Reading an antibody interface, one edit at a time

Target, a MIP18 family-like domain-containing protein from Bacteria: MSQSVKAELLDWLKPVQDPELHMSLVDLGLIYDADLDEAGKALIKMTLTSPGCPAADYLTHLVKERLLEKQGISEAQVDLVWEPQWNPTEMASEECKEVLGLW
Starting antibody, heavy chain (HC) and light chain (LC): VH: EVQLQQSGPELEKPGASVKISCKASGYIFTDDSINWVKQSNGKSLEWIGNILPRYDHASYNQKFKGRATLTVDKSSSTAYMQLKSLTSEDSAVYYCARIRSSNWYFDYWGQGTTLTVSS VL: DIQMTQSPASLSASVGETVTITCRASKNIYSYLAWYQQKQGKSPQLLVYNANTLAEGVPSRFSGSGSGTQFSLKINSLQPEDFGSYYCQHGWGSPYTFGGGTKLEIK

Predicted starting complex, target first:
């Protein structure tokens, strides 16, 4: 059974952690969109737990580096987006919600 | 008590480079970002960029990219800002300032370093 | 970049008076607004963050208010140590930017 391109990219990105929370940015629900074109360009739309976080640039750097390690990806673009606003109650995994105290 | 102690005043000529230090104490250096702010004419404040000491990762305001370089020495809990290709418009007071992890406001500031660039 | 417009640029007041300084953001920054006090010859010091939360040790005569694009800093019953310059700063993404400052002088 094959996975969608988005699901495959999300699985690949799962090891990338938020540097503040030490949780997967995928499990936190911070990746809003992921796509890969036929030329090998990955496009990620993601948000942050805090828009003003001093680590914002570092996290986008980590995502780009992780993408470029995947066979078939030659270029990576990561766009930070603020809409919709991150809502961990609806967007984070159940494991992350338990750690964050969100039930 | 959090302290950020900066190096002393600098006098330089146009075209030269300068490196300003900021020694941190009173907290775990690798936990929080060190930010650099320029104050021109005793009034205007501009964020230059920050560095995350744990990851040795610098981020820059586009206005300063290519001219400013931010580095750290974790063993001495010291951050550095280098400015190159100086002009008289770089004459200013430069501050280092801390932003705590996950925050976005400067809770502690160094005492400032005056840079004078004159021909 | 988000532009922060601060007014007035200067203000004269007497001890015991109440003053208000305003700050406008060029786009919605929600409550990601901080205020700093800078006394002459000194570095800035954090006064307010999250638009209305006083930093540790800041007297209750200071109060911040606003959200979205319009913000105010109010100083009740001015004291001699309150004279100096005040700056707002947004934290809604990179780059952080500051207002142009308000110099508060003794009348």
């Amino acid at each position: 059974m094959s996975q969608s391109v988005k699901a495959e990219l999300l699985d690949w990105l799962k090891p990338v952690q938020d540097p503040e929370l030490h949780m997967s940015l995928v499990d936190l629900g911070l990746i809003y969109d992921a796509d890969l074109d036929e030329a090998g360009k990955a496009l990620i739309k993601m948000t942050l737990t805090s828009p003003g976080c001093p680590a914002a640039d570092y996290l986008t750097h980590l995502v780009k580096e992780r993408l470029l390690e995947k066979q078939g990806i030659s270029e990576a673009q990561v766009d930070l987006v603020w809409e919709p606003q991150w809502n961990p109650t609806e967007m984070a995994s159940e494991e992350c919600k338990e750690v964050l105290g969100l039930w | 008590e959090v302290q950020l102690q900066q190096s002393g005043p600098e006098l330089e000529k146009p075209g030269a480079s300068v490196k300003i230090s900021c020694k941190a104490s009173g907290y775990i250096f690798t936990d929080d970002s060190i930010n650099w702010v320029k104050q021109s004419n005793g009034k205007s404040l501009e964020w230059i960029g920050n560095i995350l000491p744990r990851y040795d990762h610098a981020s820059y305001n586009q206005k300063f990219k290519g001219r400013a370089t931010l580095t750290v020495d974790k063993s001495s809990s010291t951050a550095y800002m280098q400015l190159k290709s100086l002009t008289s418009e770089d004459s200013a007071v430069y501050y280092c300032a801390r932003i705590r992890s996950s925050n976005w406001y400067f809770d502690y500031w160094g005492q400032g370093t005056t840079l004078t660039v004159s021909s | 970049d988000i532009q922060m417009t601060q007014s007035p640029a200067s203000l004269s007041a007497s001890v015991g008076e109440t003053v208000t300084i305003t700050c406008r953001a060029s786009k919605n920054i929600y409550s990601y607004l901080a205020w700093y006090q800078q006394k002459q010859g000194k570095s800035p010091q954090l006064l307010v963050y999250n638009a209305n939360t006083l930093a540790e040790g800041v007297p209750s005569r200071f109060s911040g208010s606003g959200s979205g694009t319009q913000f105010s800093l109010k100083i009740n019953s001015l004291q001699p140590e309150d004279f100096g310059s005040y700056y707002c700063q947004h934290g809604w993404g990179s780059p952080y930017t500051f207002g142009g400052g308000t110099k508060l002088e003794i009348k």

Let's begin with the site. Residues are numbered straight along each chain. On the target, the antibody covers loop residues around Pro19 and Glu20, the stretch from Pro51 to Ala55, and Trp82, plus Asp57, Tyr58 and His61 on a helix. HC supplies Ser33, Asn50, Leu52, Tyr55, His57, Ser59, Ile99, Ser101 and Trp104. LC supplies Tyr32, Gly91, Trp92, Gly93 and Tyr96. Structures and binding calls alike come from computation; no experiment stands behind either. Each mutant is built on the best design so far, which I'll call the reference.

If HC p.Tyr55Leu + HC p.Ser101Gly is introduced into the binder, binding to the target is predicted to weaken greatly. In the reference, HC Tyr55 packs against target Pro19 and Tyr58, and HC Ser101 hydrogen-bonds to target Glu20. The mutant has no trustworthy modelled pose, so its new contacts can't be read. Leucine is greasy but has no aromatic ring, which may matter beside Tyr58. The pair shares the blame, and the reference stays.

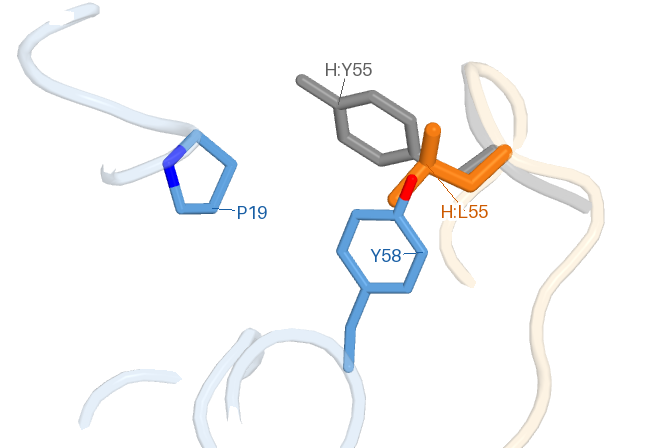
HC p.Tyr55Leu, modelled on the earlier pose, near target Pro19 and Tyr58; old side chain gray, new one orange, target residues blue. These views use one predicted model apiece and draw its polar contacts as dashes; the text counts only contacts that most of the models share.

Effect on affinity, HC p.Ala58Gly + HC p.Ser101Thr: strongly detrimental, by prediction. HC Ala58 only grazes target Asp57, while HC Ser101 holds its hydrogen bond to Glu20. Again the model finds no placement we can rely on. Both edits are chemically small, one removing a methyl group and the other adding one, and the contacts don't explain so large a drop. The reference is unchanged.

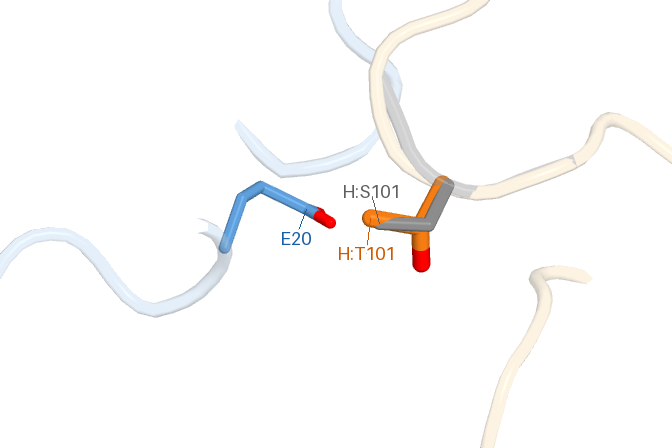
HC p.Ser101Thr, modelled on the earlier pose, with target Glu20.

Once the HC p.Asn50Ile + HC p.Trp104Asn variant is adopted, the binder is expected to hold the target far more loosely. In the reference, the HC Asn50 side chain hydrogen-bonds to the backbone of target Pro54, and HC Trp104 packs on target Gly52. The mutant's pose is too uncertain to show what replaces them. A likely factor is polarity: isoleucine's side chain can't hydrogen-bond, and asparagine is a small polar stand-in for a large aromatic. We can't divide the loss, and we keep the reference.

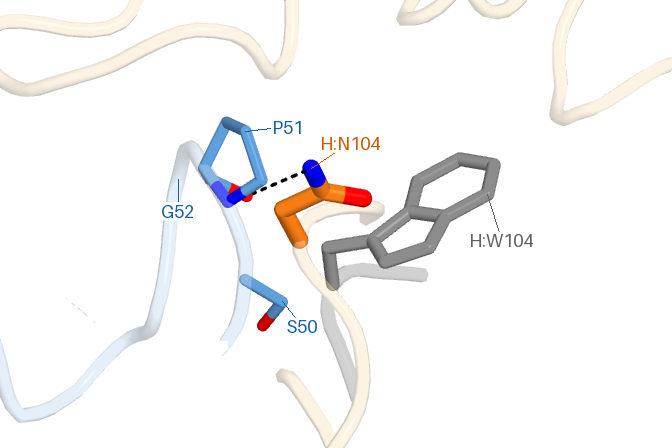
HC p.Trp104Asn beside target Ser50, Pro51 and Gly52.

Next, HC p.Tyr55Asn + HC p.Ile99Met and its consequence for complex formation with the target: a large predicted loss. HC Tyr55 is the residue resting on Pro19 and Tyr58; HC Ile99 packs on Pro54. No dependable pose emerges. Asparagine brings a short polar group where an aromatic ring had been, which plausibly hurts, while methionine at least remains hydrophobic. Still, the two edits came together. The reference stands.

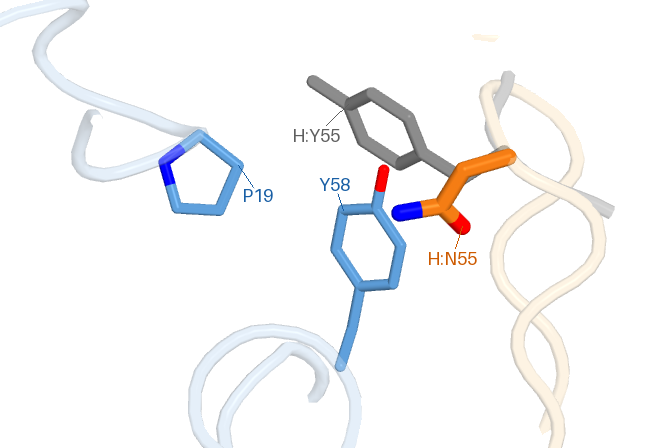
HC p.Tyr55Asn, modelled on the earlier pose, with target Pro19 and Tyr58.

Introducing LC p.Gly91Glu into the binder sharply decreases its predicted affinity for the target. This is a single edit, so the effect belongs to it. LC Gly91 uses its backbone to hydrogen-bond with the backbone of target Gly52. With glutamate there, the model loses confidence in the whole arrangement. Glycine has no side chain, so the added bulk and charge are probably unwelcome. The reference remains.

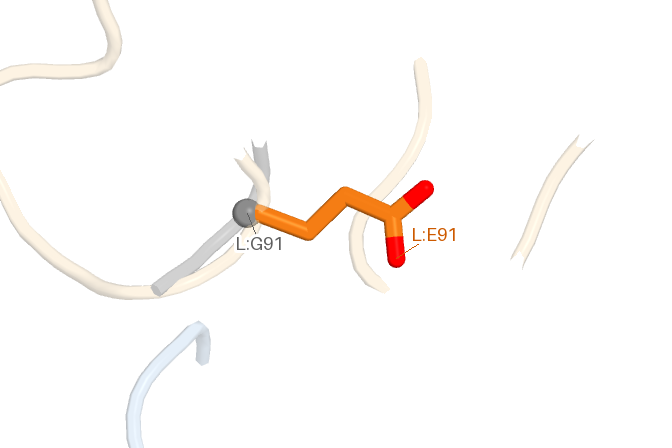
LC p.Gly91Glu, with no target residue close enough to be drawn.

HC p.His57Tyr + LC p.Tyr30Arg — the computed call: better. HC His57 packs on target Asp57, Tyr58 and His61 and hydrogen-bonds to Asp57. HC Tyr57 gives up that hydrogen bond but packs on the same three residues. LC Tyr30 only brushed target Glu83; LC Arg30 forms a salt bridge with it, and also packs on and hydrogen-bonds to Gln85. Elsewhere, the HC Tyr55 side chain gains a hydrogen bond to the backbone of Pro19, and HC Ser102 gains one to Glu20. Opposite charges at LC Arg30 and Glu83 offer a sensible partial reason, but the edits aren't separated. Both carry forward into a new reference.

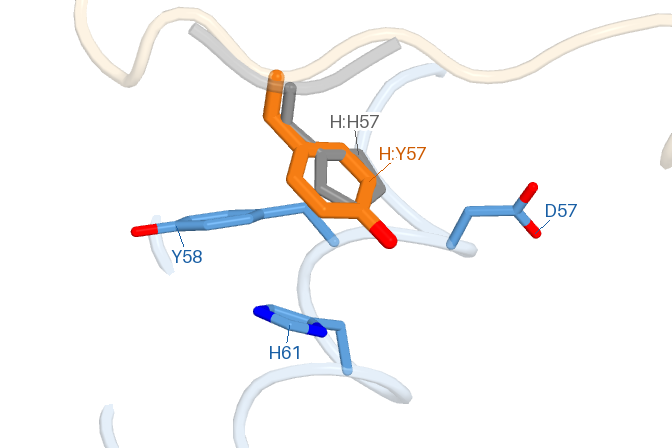
HC p.His57Tyr facing target Asp57, Tyr58 and His61.

If HC p.Ser101Ile is introduced into the binder, binding to the target is predicted to improve. In this reference HC Ser101 packs on target Glu20, and HC Ile101 does the same. Yet contacts disappear elsewhere: HC Leu52 no longer packs on Pro54, and HC Ser102 loses its hydrogen bonds to Glu20, one of them from its backbone. So counting contacts would mislead us here. Isoleucine's larger hydrophobic surface may help, though the contacts don't show how. This edit joins the other two in the reference.

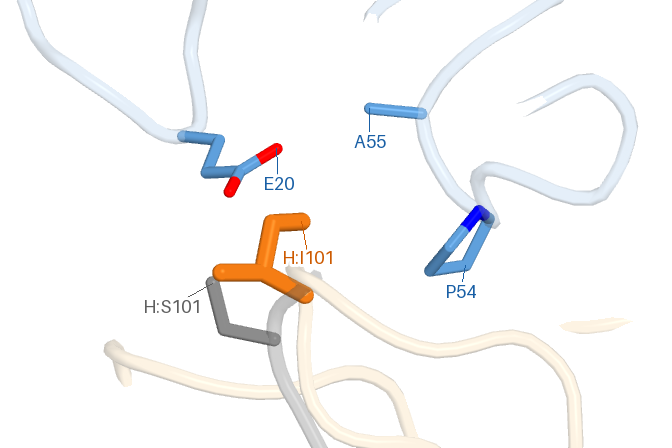
HC p.Ser101Ile near target Glu20, Pro54 and Ala55.

Effect on affinity, HC p.Tyr55Gly: strongly detrimental, by prediction. Now HC Tyr55 is tested alone. It packs on Pro19 and Tyr58; glycine has no side chain with which to do so, and the modelled pose becomes unreliable. The simplest inference is that the missing aromatic side chain is what hurts. The reference keeps its tyrosine.

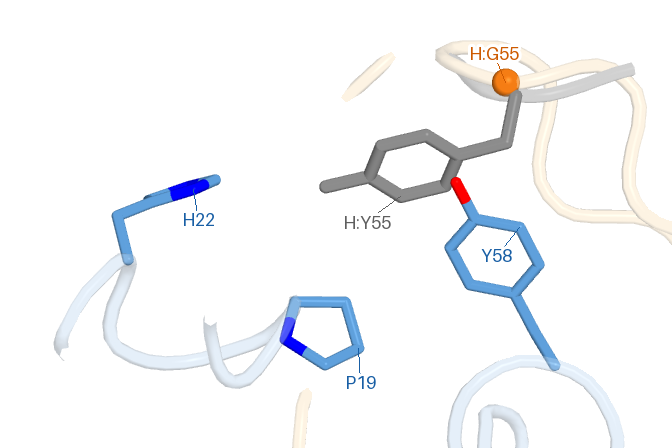
HC p.Tyr55Gly, modelled on the earlier pose, near target Pro19, His22 and Tyr58.

Once the HC p.Trp104Leu variant is adopted, the binder is expected to bind the target more loosely. HC Trp104 packs on Gly52; HC Leu104 packs on Gly52 and Ser50. LC Trp92 even gains a backbone-to-backbone hydrogen bond with Gly52. Against that, HC Ser33 stops packing on Pro54, and LC Gly93 loses its backbone hydrogen bond with Pro51. Leucine is hydrophobic but smaller and not aromatic, which probably makes it a poorer substitute. The reference holds.

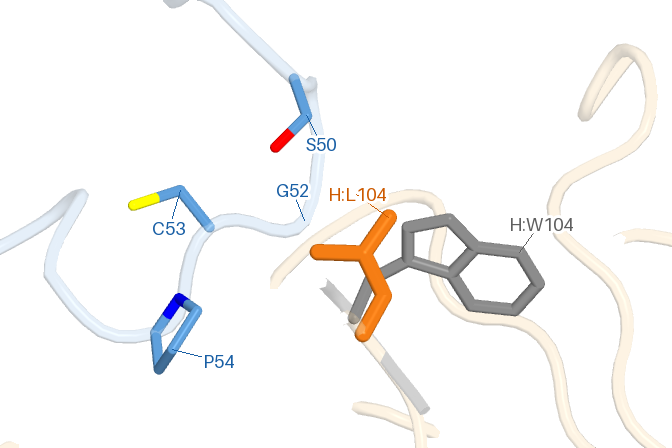
HC p.Trp104Leu with target Ser50, Gly52, Cys53 and Pro54.

HC p.Ser59Thr and its consequence for complex formation with the target: essentially no predicted difference. HC Ser59 hydrogen-bonds to and packs on target Asp57, and HC Thr59 does both as well. Threonine keeps the hydroxyl and adds a methyl, so the like-for-like result makes sense. With nothing gained, we retain the serine.

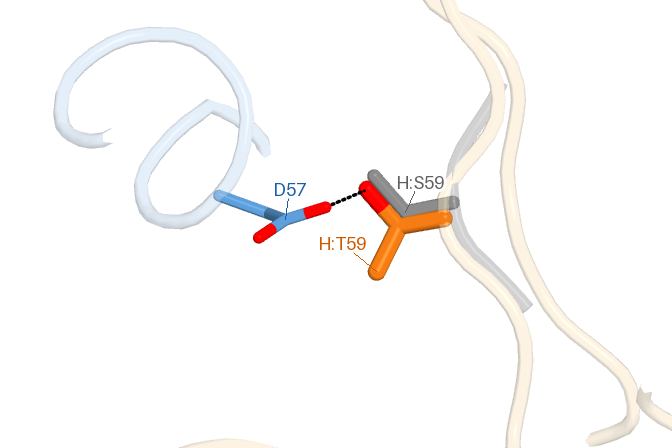
HC p.Ser59Thr beside target Asp57.

Introducing HC p.Ser102Gly + LC p.Gly91Leu into the binder greatly decreases its predicted affinity for the target. HC Ser102 packs on Glu20; HC Gly102 is left with a glancing touch. LC Leu91 keeps the backbone hydrogen bond with Gly52, but neighbouring LC Gly93 loses its own with Pro51. Added bulk at LC 91 may be part of the trouble, but the pair can't be untangled. The reference stays put.

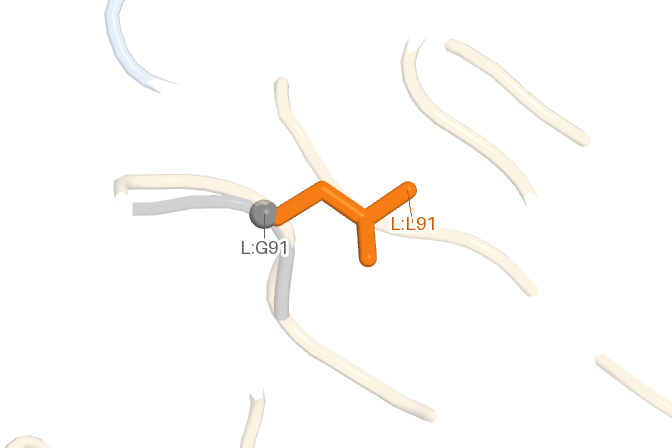
LC p.Gly91Leu, with no target residue close enough to be drawn.

HC p.Tyr55Leu + HC p.Ser102Trp — the computed call: much worse. HC Leu55 still packs on Pro19 and Tyr58. HC Trp102 leaves Glu20 and packs on target Asp18, Leu21, Thr49 and Cys53. HC Leu52 regains Pro54, and HC Tyr57 gains a hydrogen bond to Asp57, while LC Gly93 loses Pro51. New contacts, then, don't guarantee a better prediction. Tryptophan is far bulkier than serine and may disturb its surroundings, but two edits are in play. We return to the reference.

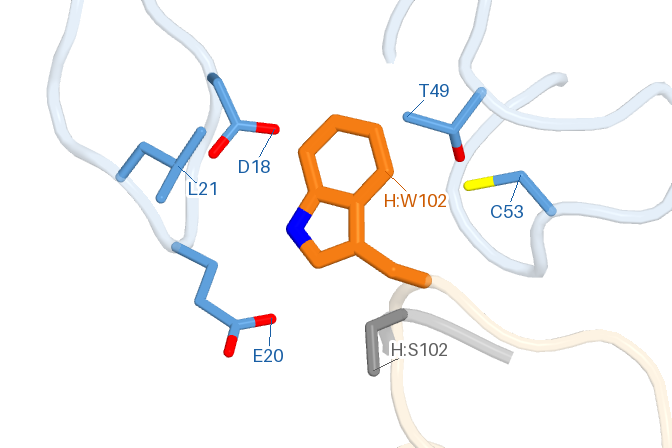
HC p.Ser102Trp among target Asp18, Glu20, Leu21, Thr49 and Cys53.

If HC p.Arg54Asp + HC p.Ser102Gly is introduced into the binder, binding to the target is predicted to weaken greatly. HC Arg54 merely grazes target His22, and HC Asp54 finds no lasting contact. HC Ser102 packs on Glu20; HC Gly102 lightly touches Pro15, Tyr58 and Leu62 instead. The whole pose shifts, and LC Gly93 again loses Pro51. Reversing the charge at HC 54 may contribute, but we can't isolate it. The reference is kept.

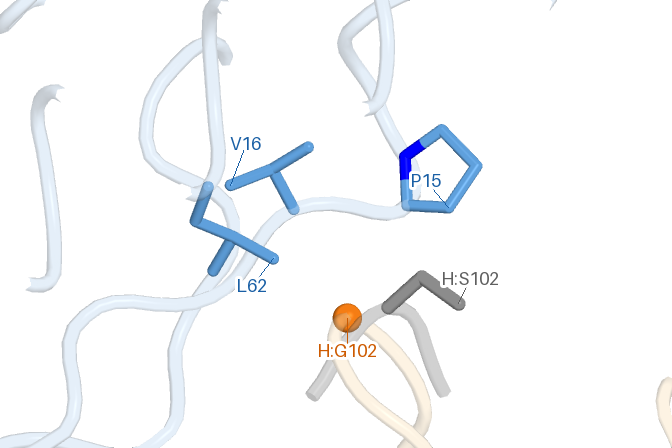
HC p.Ser102Gly, with the old binder laid onto the new pose, near target Pro15, Val16 and Leu62.

Effect on affinity, HC p.Tyr57Arg + HC p.Arg100Ile: strongly detrimental, by prediction. HC Tyr57 packs on Asp57, Tyr58 and His61, whereas HC Arg100 hardly meets Pro54. The mutant has no convincing pose. Arginine's positive charge might seem suited to Asp57, but it brings no aromatic ring, and that may cost more. The second edit clouds the verdict. The reference continues.

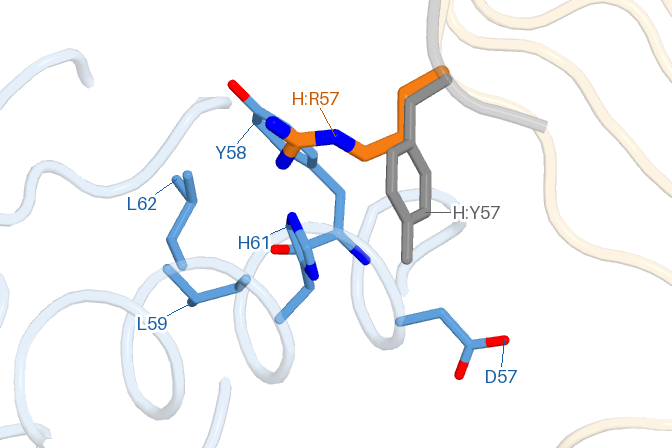
HC p.Tyr57Arg, modelled on the earlier pose, near target Asp57, Tyr58, Leu59, His61 and Leu62.

Once the HC p.Arg54Lys variant is adopted, the binder is expected to bind the target about as before. Arginine and lysine each make only marginal contact with target His22. Both are long and positively charged, so a neutral result is reasonable. The reference keeps arginine.

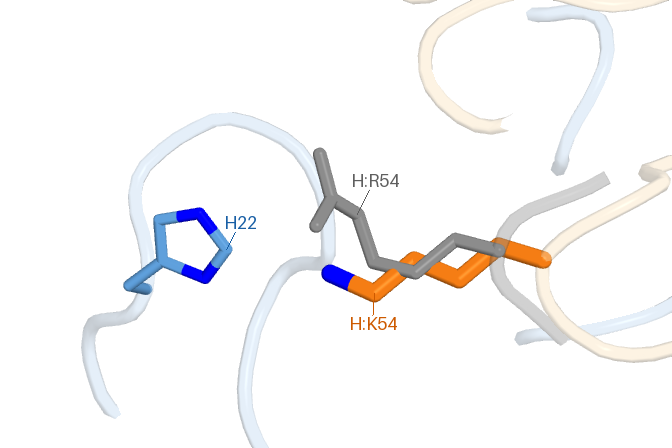
HC p.Arg54Lys near target His22.

LC p.Tyr32Phe + LC p.Trp92Arg and its consequence for complex formation with the target: roughly no predicted difference. LC Tyr32 packs on Pro51, while LC Phe32 scarcely reaches it. LC Trp92 packs on Pro51 and Trp82; LC Arg92 keeps Trp82 and gains a backbone-to-backbone hydrogen bond with Gly52. LC Gly93 loses Pro51. These changes may offset one another, though the pair hides each edit's share. The reference is not replaced.

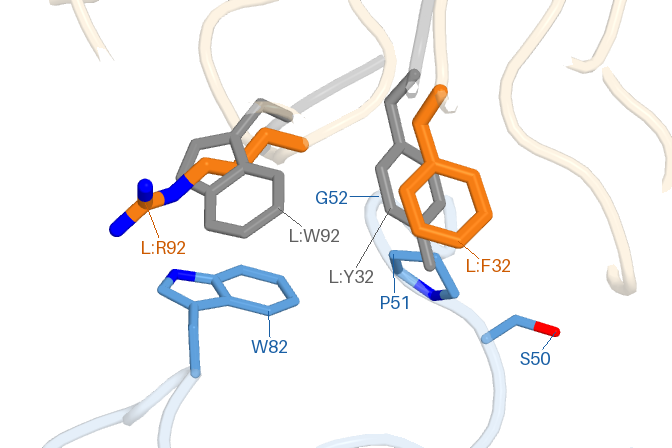
LC p.Trp92Arg and LC p.Tyr32Phe with target Ser50, Pro51, Gly52 and Trp82.

So the overall best is the starting antibody carrying HC p.His57Tyr + LC p.Tyr30Arg + HC p.Ser101Ile, predicted to be far better than the start. In its final model, the LC Arg30 side chain keeps the salt bridge with Glu83 and hydrogen-bonds to the backbone of Trp82.

Best design, HC and LC: VH: EVQLQQSGPELEKPGASVKISCKASGYIFTDDSINWVKQSNGKSLEWIGNILPRYDYASYNQKFKGRATLTVDKSSSTAYMQLKSLTSEDSAVYYCARIRISNWYFDYWGQGTTLTVSS VL: DIQMTQSPASLSASVGETVTITCRASKNIRSYLAWYQQKQGKSPQLLVYNANTLAEGVPSRFSGSGSGTQFSLKINSLQPEDFGSYYCQHGWGSPYTFGGGTKLEIK

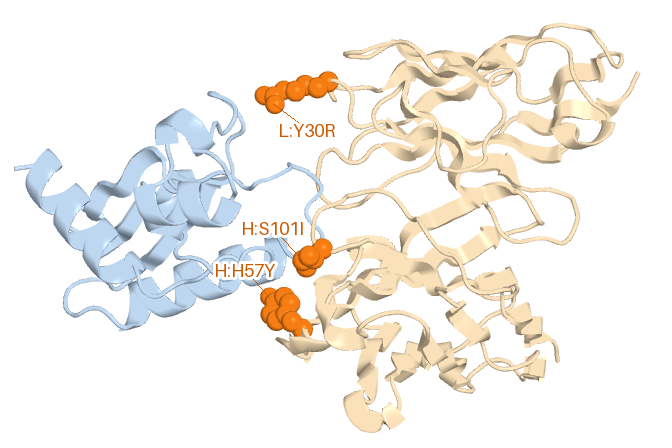
The whole final complex, target pale blue and binder pale orange, with side chains changed from the start as orange spheres.

What does this target want from a binder? The predictions favor an aromatic side chain at HC 55, against Pro19 and Tyr58: glycine alone fails badly, and leucine and asparagine fail in pairs. They favor tryptophan at HC 104, over Gly52; leucine alone is worse. At HC 57, tyrosine belongs to a winning pair and arginine to a losing one, so an aromatic facing Asp57, Tyr58 and His61 looks promising, not proven.

At HC 101, by Glu20, isoleucine is favored over serine; glycine and threonine appear only in losing pairs. At HC 59, keep a hydroxyl for Asp57: serine and threonine serve equally. At HC 54, a positive charge is safe, and aspartate is suspect. HC Ser102 is best left alone, since glycine and tryptophan both sit in losing pairs. HC Asn50, bonded to Pro54's backbone, also merits caution.

On LC, a positive charge at 30 suits Glu83, with its credit shared. Keep glycine at 91: glutamate alone is strongly disfavored, and leucine fails in company. LC 32 and 92 seem more forgiving, at least when changed together. And don't judge a mutant by one lost hydrogen bond: LC Gly93 loses Pro51 in several poor mutants, but also in a neutral one.